Binder mutations against Clostridium Gp37

The target is the Gp37 protein from Clostridium, or possibly one domain of it: MTPTILQDSLIDDLKEQLSCFLLKNIKGEQVNLNIYSQNLPAKKGQKDTDHFPYLIVRVMDGDLEEKQDGDLDDICKIAFVIGVYDDESNYQGYKDVMNIITKMKQRLISKKFYNNQFELSYPLKWLIHDEDNYPYYFGGIETSWKMPQIILQDVEGLI

The starting design is a 65-residue minibinder: MTVRERAEEEYARIIEENGGELTLAVILRMPAAFARIIESADPEDFDDGVTLASVLDELERRLRQ

All structures and effects described here come from a prediction model, and real binding may differ.

Step 1. What would you expect the binder mutation A35V to do to predicted binding strength, if anything? Result: Probably strengthen it. In the binder's second helix, A35 lies against target Y136 and F138. Valine keeps those contacts and also reaches target F52, so its branched, nonpolar side chain likely fills this aromatic patch better. The variant becomes the incumbent, the best design so far and the basis for the next mutations.

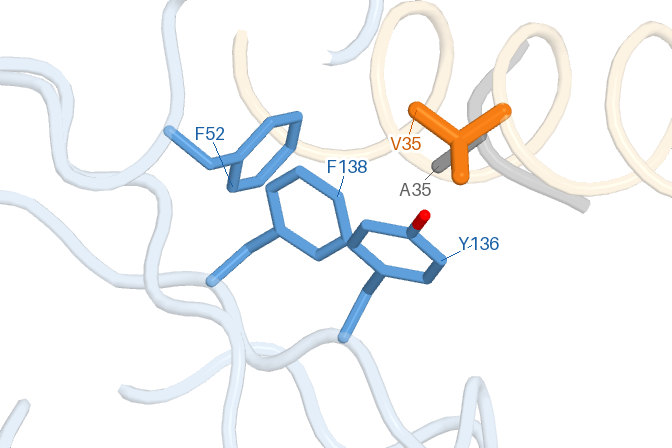
A35V beside target F52, Y136 and F138, with the old side chain gray, the new one orange and target residues blue. Dashes in these pictures mark polar contacts in a single prediction; the text goes by what most predictions agree on, which may be fewer bonds.

Step 2. True or false: I27N+A32L+R64K is predicted to outperform the incumbent in binding. Result: False, it is predicted to underperform badly. In the incumbent, binder I27 touches target M60, A32 rests on target H129 and F138 with a backbone hydrogen bond to N133, and binder R64 forms a salt bridge with target D61. The variant has no reliable placement on the target, and no single mutation can be blamed.

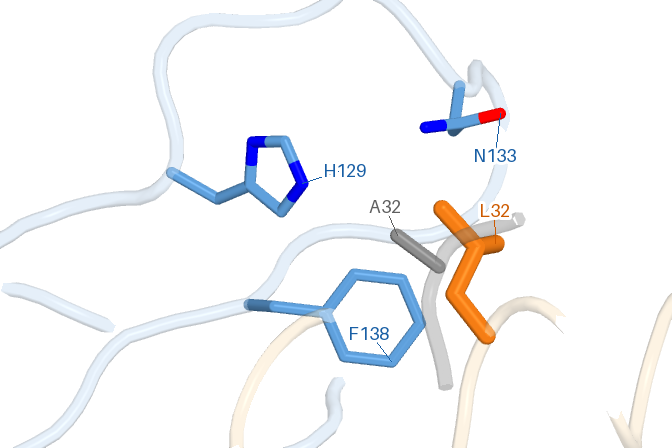
A32L with target H129, N133 and F138.

Step 3. Is A32L+D57G+R64Y a favourable change for predicted binding? Result: No, it is strongly unfavourable, and again the model cannot place the binder with confidence. Glycine removes the carboxylate through which D57, in the binder's third helix, hydrogen-bonds to target N39 and pairs with target R58. Tyrosine removes the charge at binder position 64. A32L recurs from step 2, which makes it suspect without isolating it.

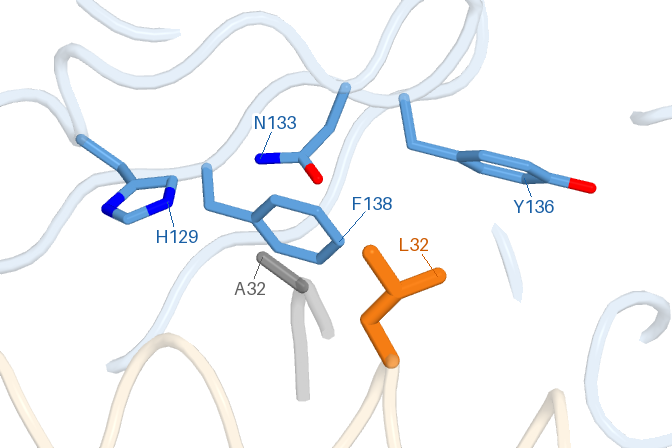
A32L with target H129, N133, Y136 and F138.

Step 4. In what direction, if any, would I27K+P31N+R36M move predicted binding? Result: Sharply downward. The binder shifts on the target. Its K27 still touches target M60, and N31 hydrogen-bonds to target Y54 and meets V81, where proline only grazed Y54 and F138. Binder M36 lies against target Y136, but arginine's salt bridge to target E131 and hydrogen bond to N133 are gone. Losing those links while putting polar groups on a largely nonpolar face may explain the drop.

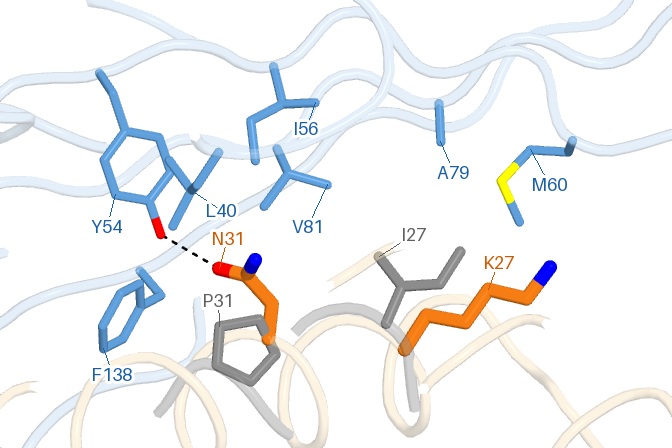
P31N and I27K with target residues including Y54, M60, V81 and F138.

Step 5. Is the A25Q+A53M+R64Q variant predicted to bind less well than the incumbent? Result: Yes, far weaker binding is predicted, with no dependable bound structure. Binder A25 only brushes target L127, whereas A53 sits against target L40 and A42, where methionine may be too long. Glutamine at binder position 64 also cannot form the salt bridge to target D61.

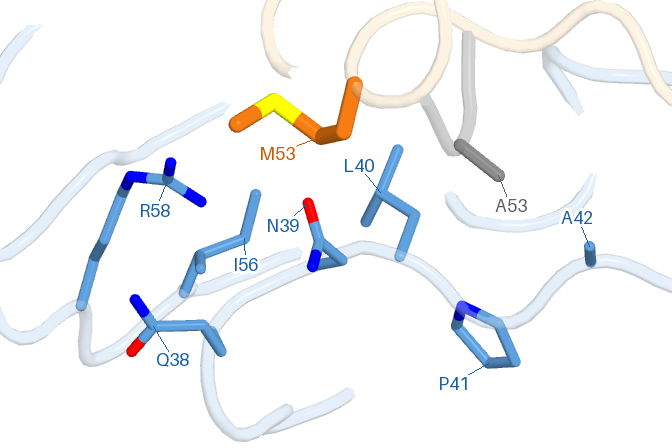
A53M, with the variant laid onto the earlier design's pose, near target N39, L40, A42 and R58.

Step 6. Does L24Q+D48V+A53L help or harm predicted binding? Result: It harms it greatly, leaving the binder's position uncertain. Binder L24 normally nestles against target W126, L127, G140, I141 and E142, a patch that probably suits leucine better than a polar amide. The binder's own D48, in a loop, has no lasting target contact. Position 53 is enlarged again, though its share of the damage is unknown.

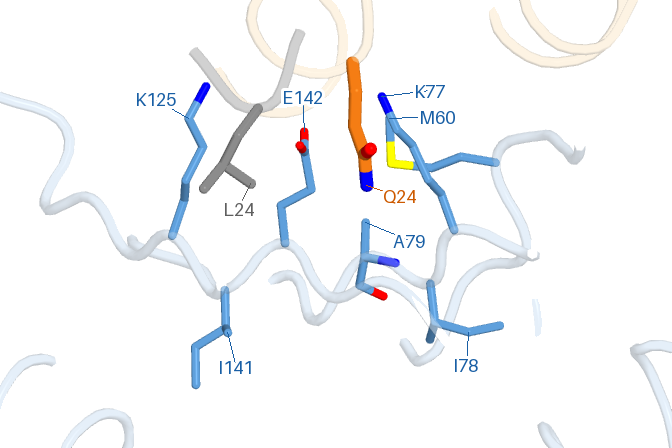
L24Q, with the variant laid onto the earlier design's pose, near target M60, A79, I141 and E142.

Step 7. What would you expect P31I to do to predicted binding strength? Result: Probably strengthen it. Binder P31 scarcely reaches target Y54 and F138, while isoleucine settles against F138. The likely benefits are better nonpolar packing and the removal of a proline from a helix. The gain comes despite some lost contacts, including that of binder L24 with target W126. This variant becomes the incumbent.

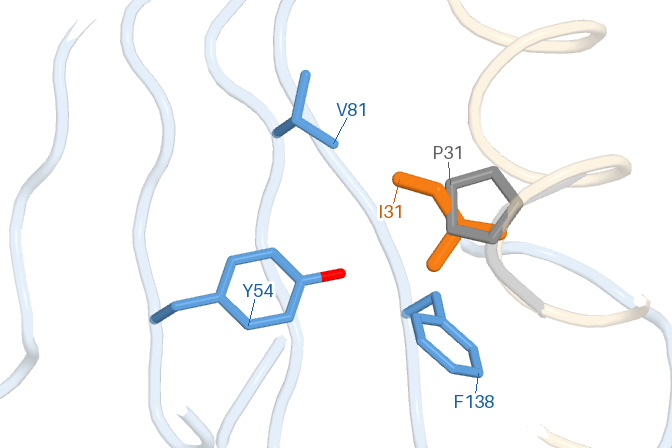
P31I with target Y54, V81 and F138.

Step 8. True or false: A32N is predicted to outperform the incumbent. Result: False, the two are predicted to be roughly tied. Asparagine keeps alanine's contacts with target H129 and F138 and its backbone bond to target N133, and adds a further hydrogen bond to N133. Binder R36 meanwhile loses its own hydrogen bond to that residue, so the changes may cancel. The incumbent keeps A32.

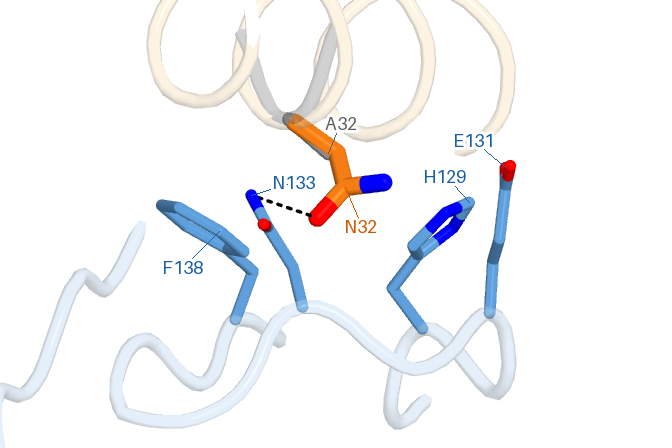
A32N with target H129, E131, N133 and F138.

Step 9. Is L24A+R29K+R64F favourable for predicted binding? Result: No, it is very unfavourable. Binder A24 retains the backbone hydrogen bond and contact with target E142 but no longer reaches L127, G140 or I141. Binder K29 skims target H129 just as arginine did, and F64 gives up only faint contacts with target M60 and D61. Lost packing at position 24 is the likeliest cause, although it is not tested alone.

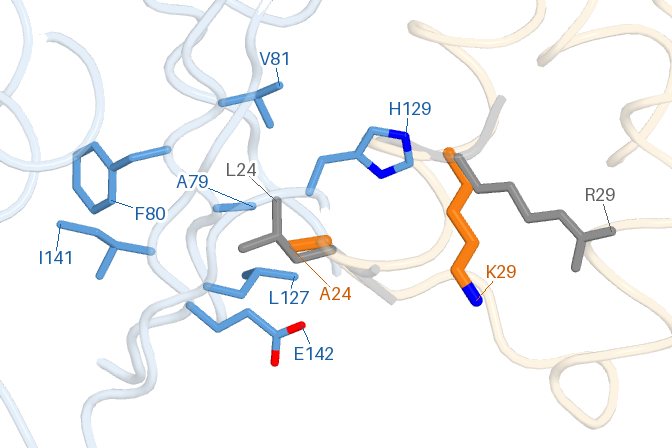
L24A and R29K with target residues including L127, H129, I141 and E142.

Step 10. In what direction, if any, would L22Y+R29A+L56I move predicted binding? Result: Upward. In a binder loop, L22 hardly meets target R58 and M60, whereas tyrosine hydrogen-bonds to R58 and lies against M60. Binder position 56 goes from a glancing contact to packing against R58, and binder D57 regains its salt bridge to that arginine. Binder position 29 stays marginal beside target H129. A closer fit around R58 plausibly explains the gain, and all three mutations enter the incumbent together.

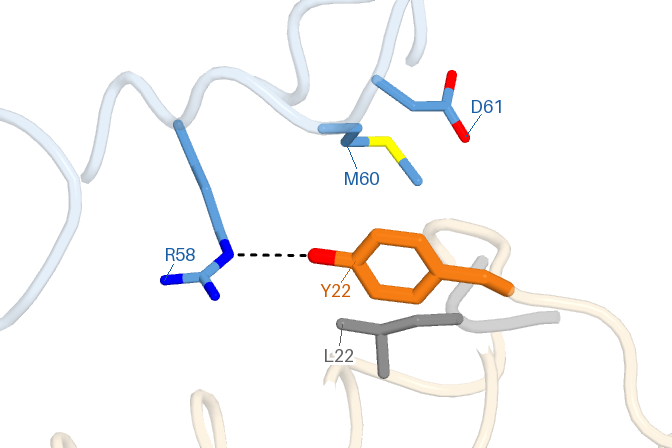
L22Y with target R58, M60 and D61.

Step 11. Is the A29R+V35A+I56L variant predicted to bind less well than the incumbent? Result: Yes, weaker binding is predicted. These reversions let binder R29 touch target H129 and leave L56 against target R58. However, binder A35 keeps only a trace of contact with target F138, where valine engaged F52, Y136 and F138, and binder Y22 loses its hydrogen bond to R58. The result agrees with step 1 on the value of valine.

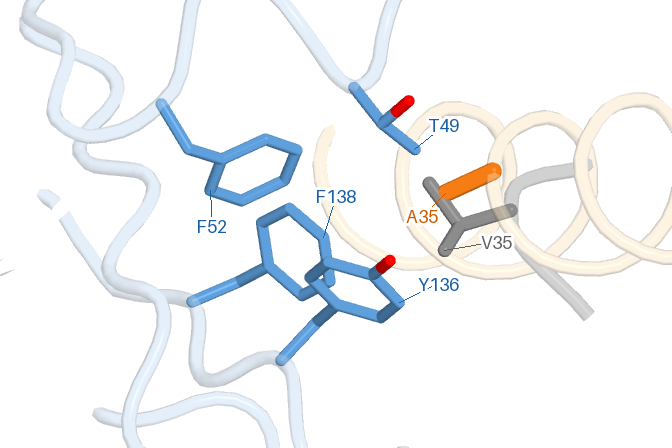
V35A with target T49, F52, Y136 and F138.

Step 12. Does A53F help or harm predicted binding? Result: It harms it severely. Binder A53 touches target N39, and phenylalanine extends to target I56 and R58 as well. Yet the binder's own I56 comes away from R58, its L52 leaves target D48, and its L24 loses the backbone bond to target E142. The ring seems to displace useful contacts, suggesting that this position needs a small residue, as steps 5 and 6 also allow.

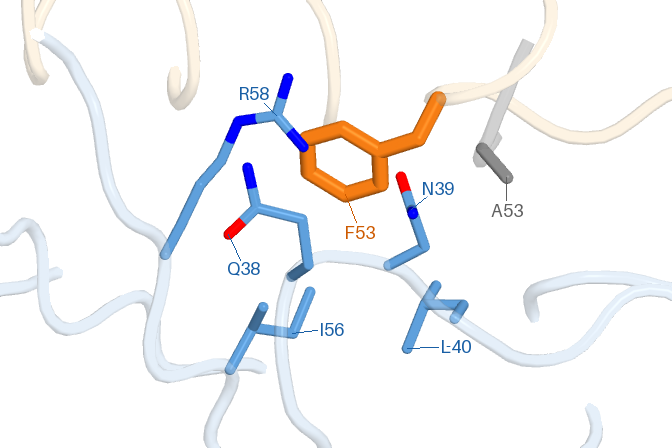
A53F with target Q38, N39, L40, I56 and R58.

Step 13. What would you expect L28T+A29Y+D57Q to do to predicted binding strength? Result: Probably weaken it a great deal. Binder T28 keeps leucine's contacts with target L127 and H129 but exchanges G139 for F138, and binder Y29 leans on H129. Binder Q57 makes no stable target contact, forfeiting aspartate's hydrogen bond to target N39 and salt bridge to R58. That loss is a plausible cause, though the smaller, more polar threonine may contribute.

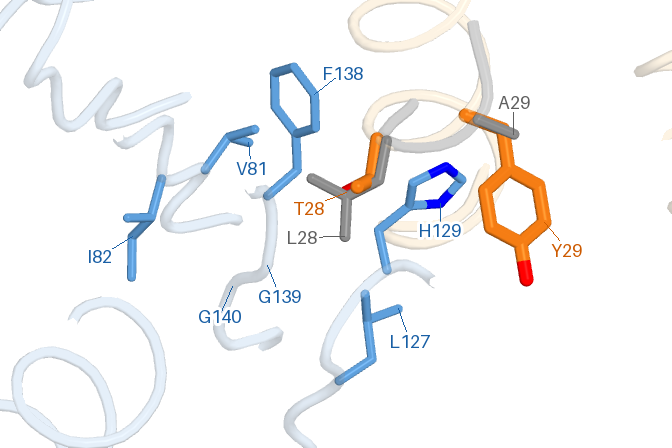
L28T and A29Y with target residues including L127, H129, F138 and G139.

Step 14. True or false: E60Q is predicted to outperform the incumbent. Result: False, it is predicted to fall far short. Binder E60 forms a salt bridge with target R58. Glutamine, similar in size but neutral, still touches R58 and hydrogen-bonds to the backbone of target Q38. Binder Y22 also loses its hold on target R58 and M60, and L24 its backbone bond to target E142. The negative charge appears to help anchor the wider interface.

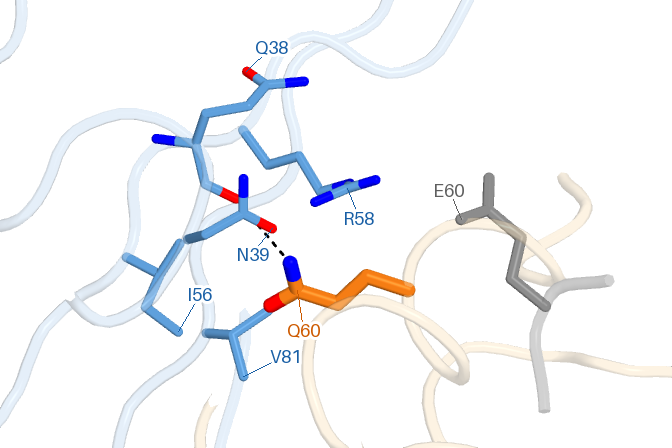
E60Q, with the old binder laid onto the new pose, near target Q38, N39 and R58.

Step 15. Is F34G a favourable change for predicted binding? Result: No, it is unfavourable. Binder F34 only grazes target D48, so the direct contact lost explains little. Glycine may instead loosen the second helix or the binder's core, which could account for distant changes such as the lost salt bridge between binder D57 and target R58.

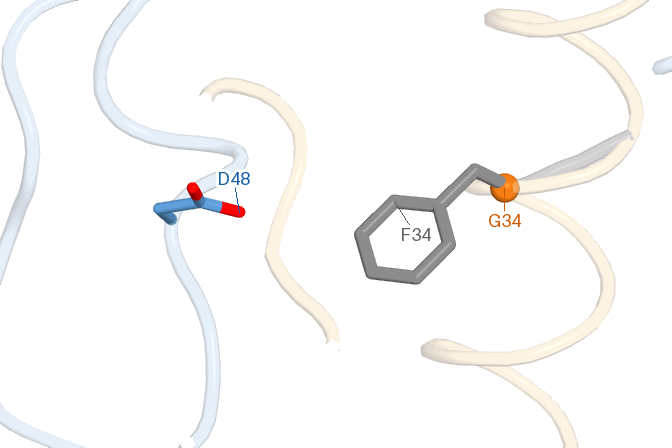
F34G with target D48.

Step 16. In what direction, if any, would F34K+R36Q+I56F move predicted binding? Result: Downward. Binder K34 gains a salt bridge with target D48, and binder F56 touches target I56 as well as R58. Binder Q36, however, loses arginine's salt bridge to target E131 and hydrogen bond to N133. The backbone bonds from binder A32 to target N133 and from binder L52 to target D48 also disappear. The new contacts seem too little compensation.

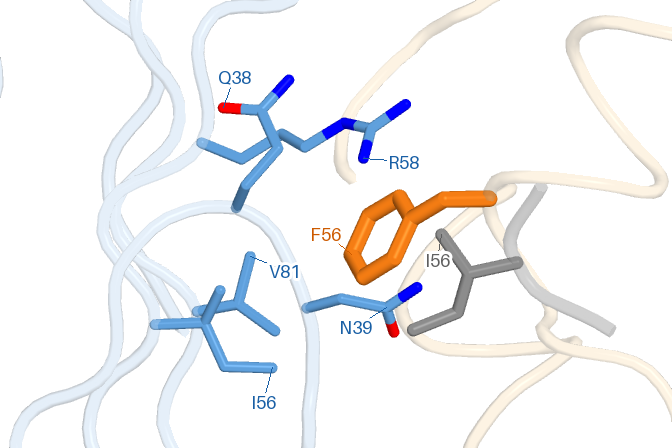
I56F with target Q38, N39, I56, R58 and V81.

Step 17. Is the Y22F+V35P+L52A variant predicted to bind less well than the incumbent? Result: Yes, much weaker binding is predicted. Binder F22 lacks the hydroxyl that bonded to target R58 and only brushes M60. Binder P35 keeps target Y136 but loses F52 and F138, and may distort its helix. Binder A52 gives up leucine's packing on target L40 and the backbone bond to target D48. Any of these could contribute.

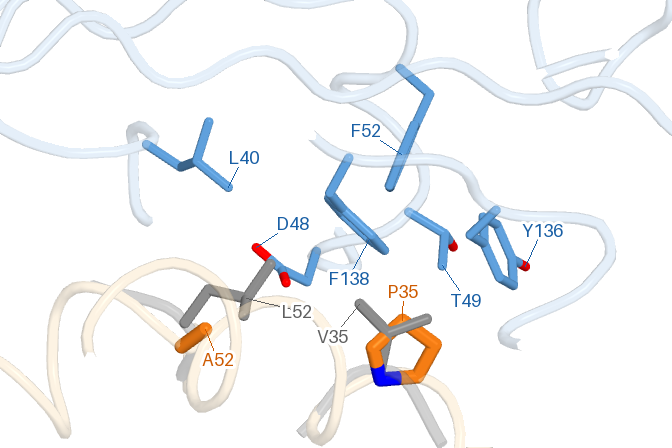
V35P and L52A with target L40, D48, T49, F52, Y136 and F138.

Step 18. Does L28R help or harm predicted binding? Result: It harms it badly, and this mutation alone leaves the model without a trustworthy complex. Binder L28 fits against target L127, H129 and G139. A long, charged arginine is probably hard to bury on that largely nonpolar surface.

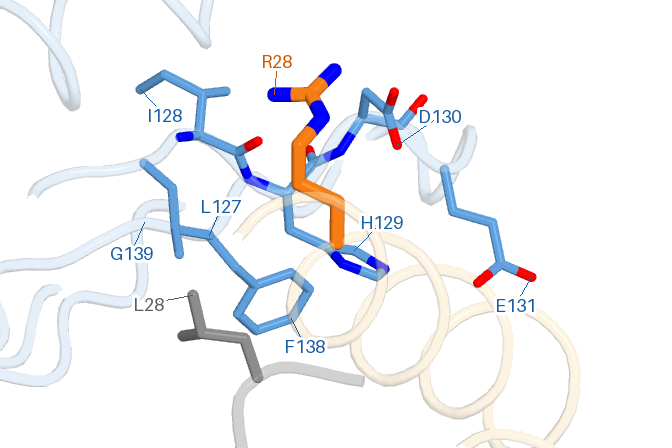
L28R, with the variant laid onto the earlier design's pose, near target L127, H129, F138 and G139.

Step 19. What would you expect D57N to do to predicted binding strength? Result: Probably weaken it greatly. Binder N57 touches target N39 and L40 and hydrogen-bonds to the L40 backbone, but it cannot form a salt bridge with target R58. The binder shifts, and its Y22 leaves R58 and M60. Since asparagine nearly matches aspartate in shape, the charge is probably what matters, consistent with the glycine and glutamine variants.

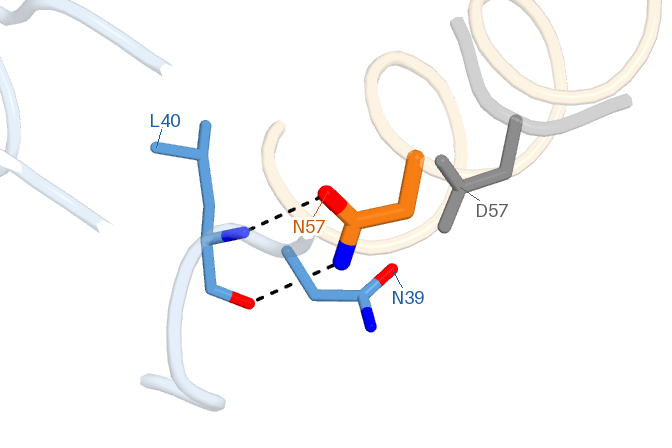
D57N, with the old binder laid onto the new pose, near target N39 and L40.

The best design overall is the one from step 10, carrying L22Y+R29A+P31I+A35V+L56I. It is predicted to bind far better than the starting design, and its interface is modelled with confidence.

Final sequence: MTVRERAEEEYARIIEENGGEYTLAVILAMIAAFVRIIESADPEDFDDGVTLASVIDELERRLRQ

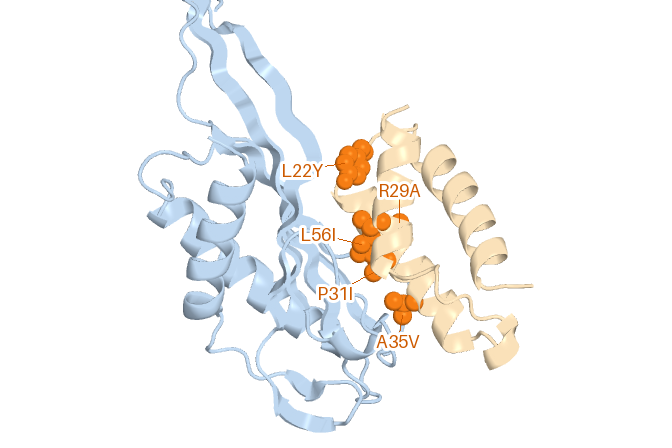
The final complex, with the target pale blue, the binder pale orange and the side chains that differ from the start as orange spheres.

Against this target, the predictions favour a nonpolar face on the binder's second helix. Binder L24 and L28 cover the target's strand surface around L127 and G139 to I141, while the branched I31 and V35 meet target F138, with V35 also reaching F52 and Y136. Binder position 32 accepts alanine or asparagine. At the edge of this face, binder R36 links to target E131 and N133, and binder E39 to target Y136.

The predictions also favour negative charge at both binder positions 57 and 60, facing target R58. Binder Y22 and I56 complete that site, though their benefit is seen only in combination with R29A. Nearby, binder L52 holds target L40 and D48, and position 53 does best as a small alanine.

The changes to avoid, on these predictions, are neutralising either of those two acids, adding bulk at binder position 53, placing arginine at 28 and putting glycine at 34. Combined mutations also argue, less firmly, against shrinking L24 or making it polar, and against replacing R36.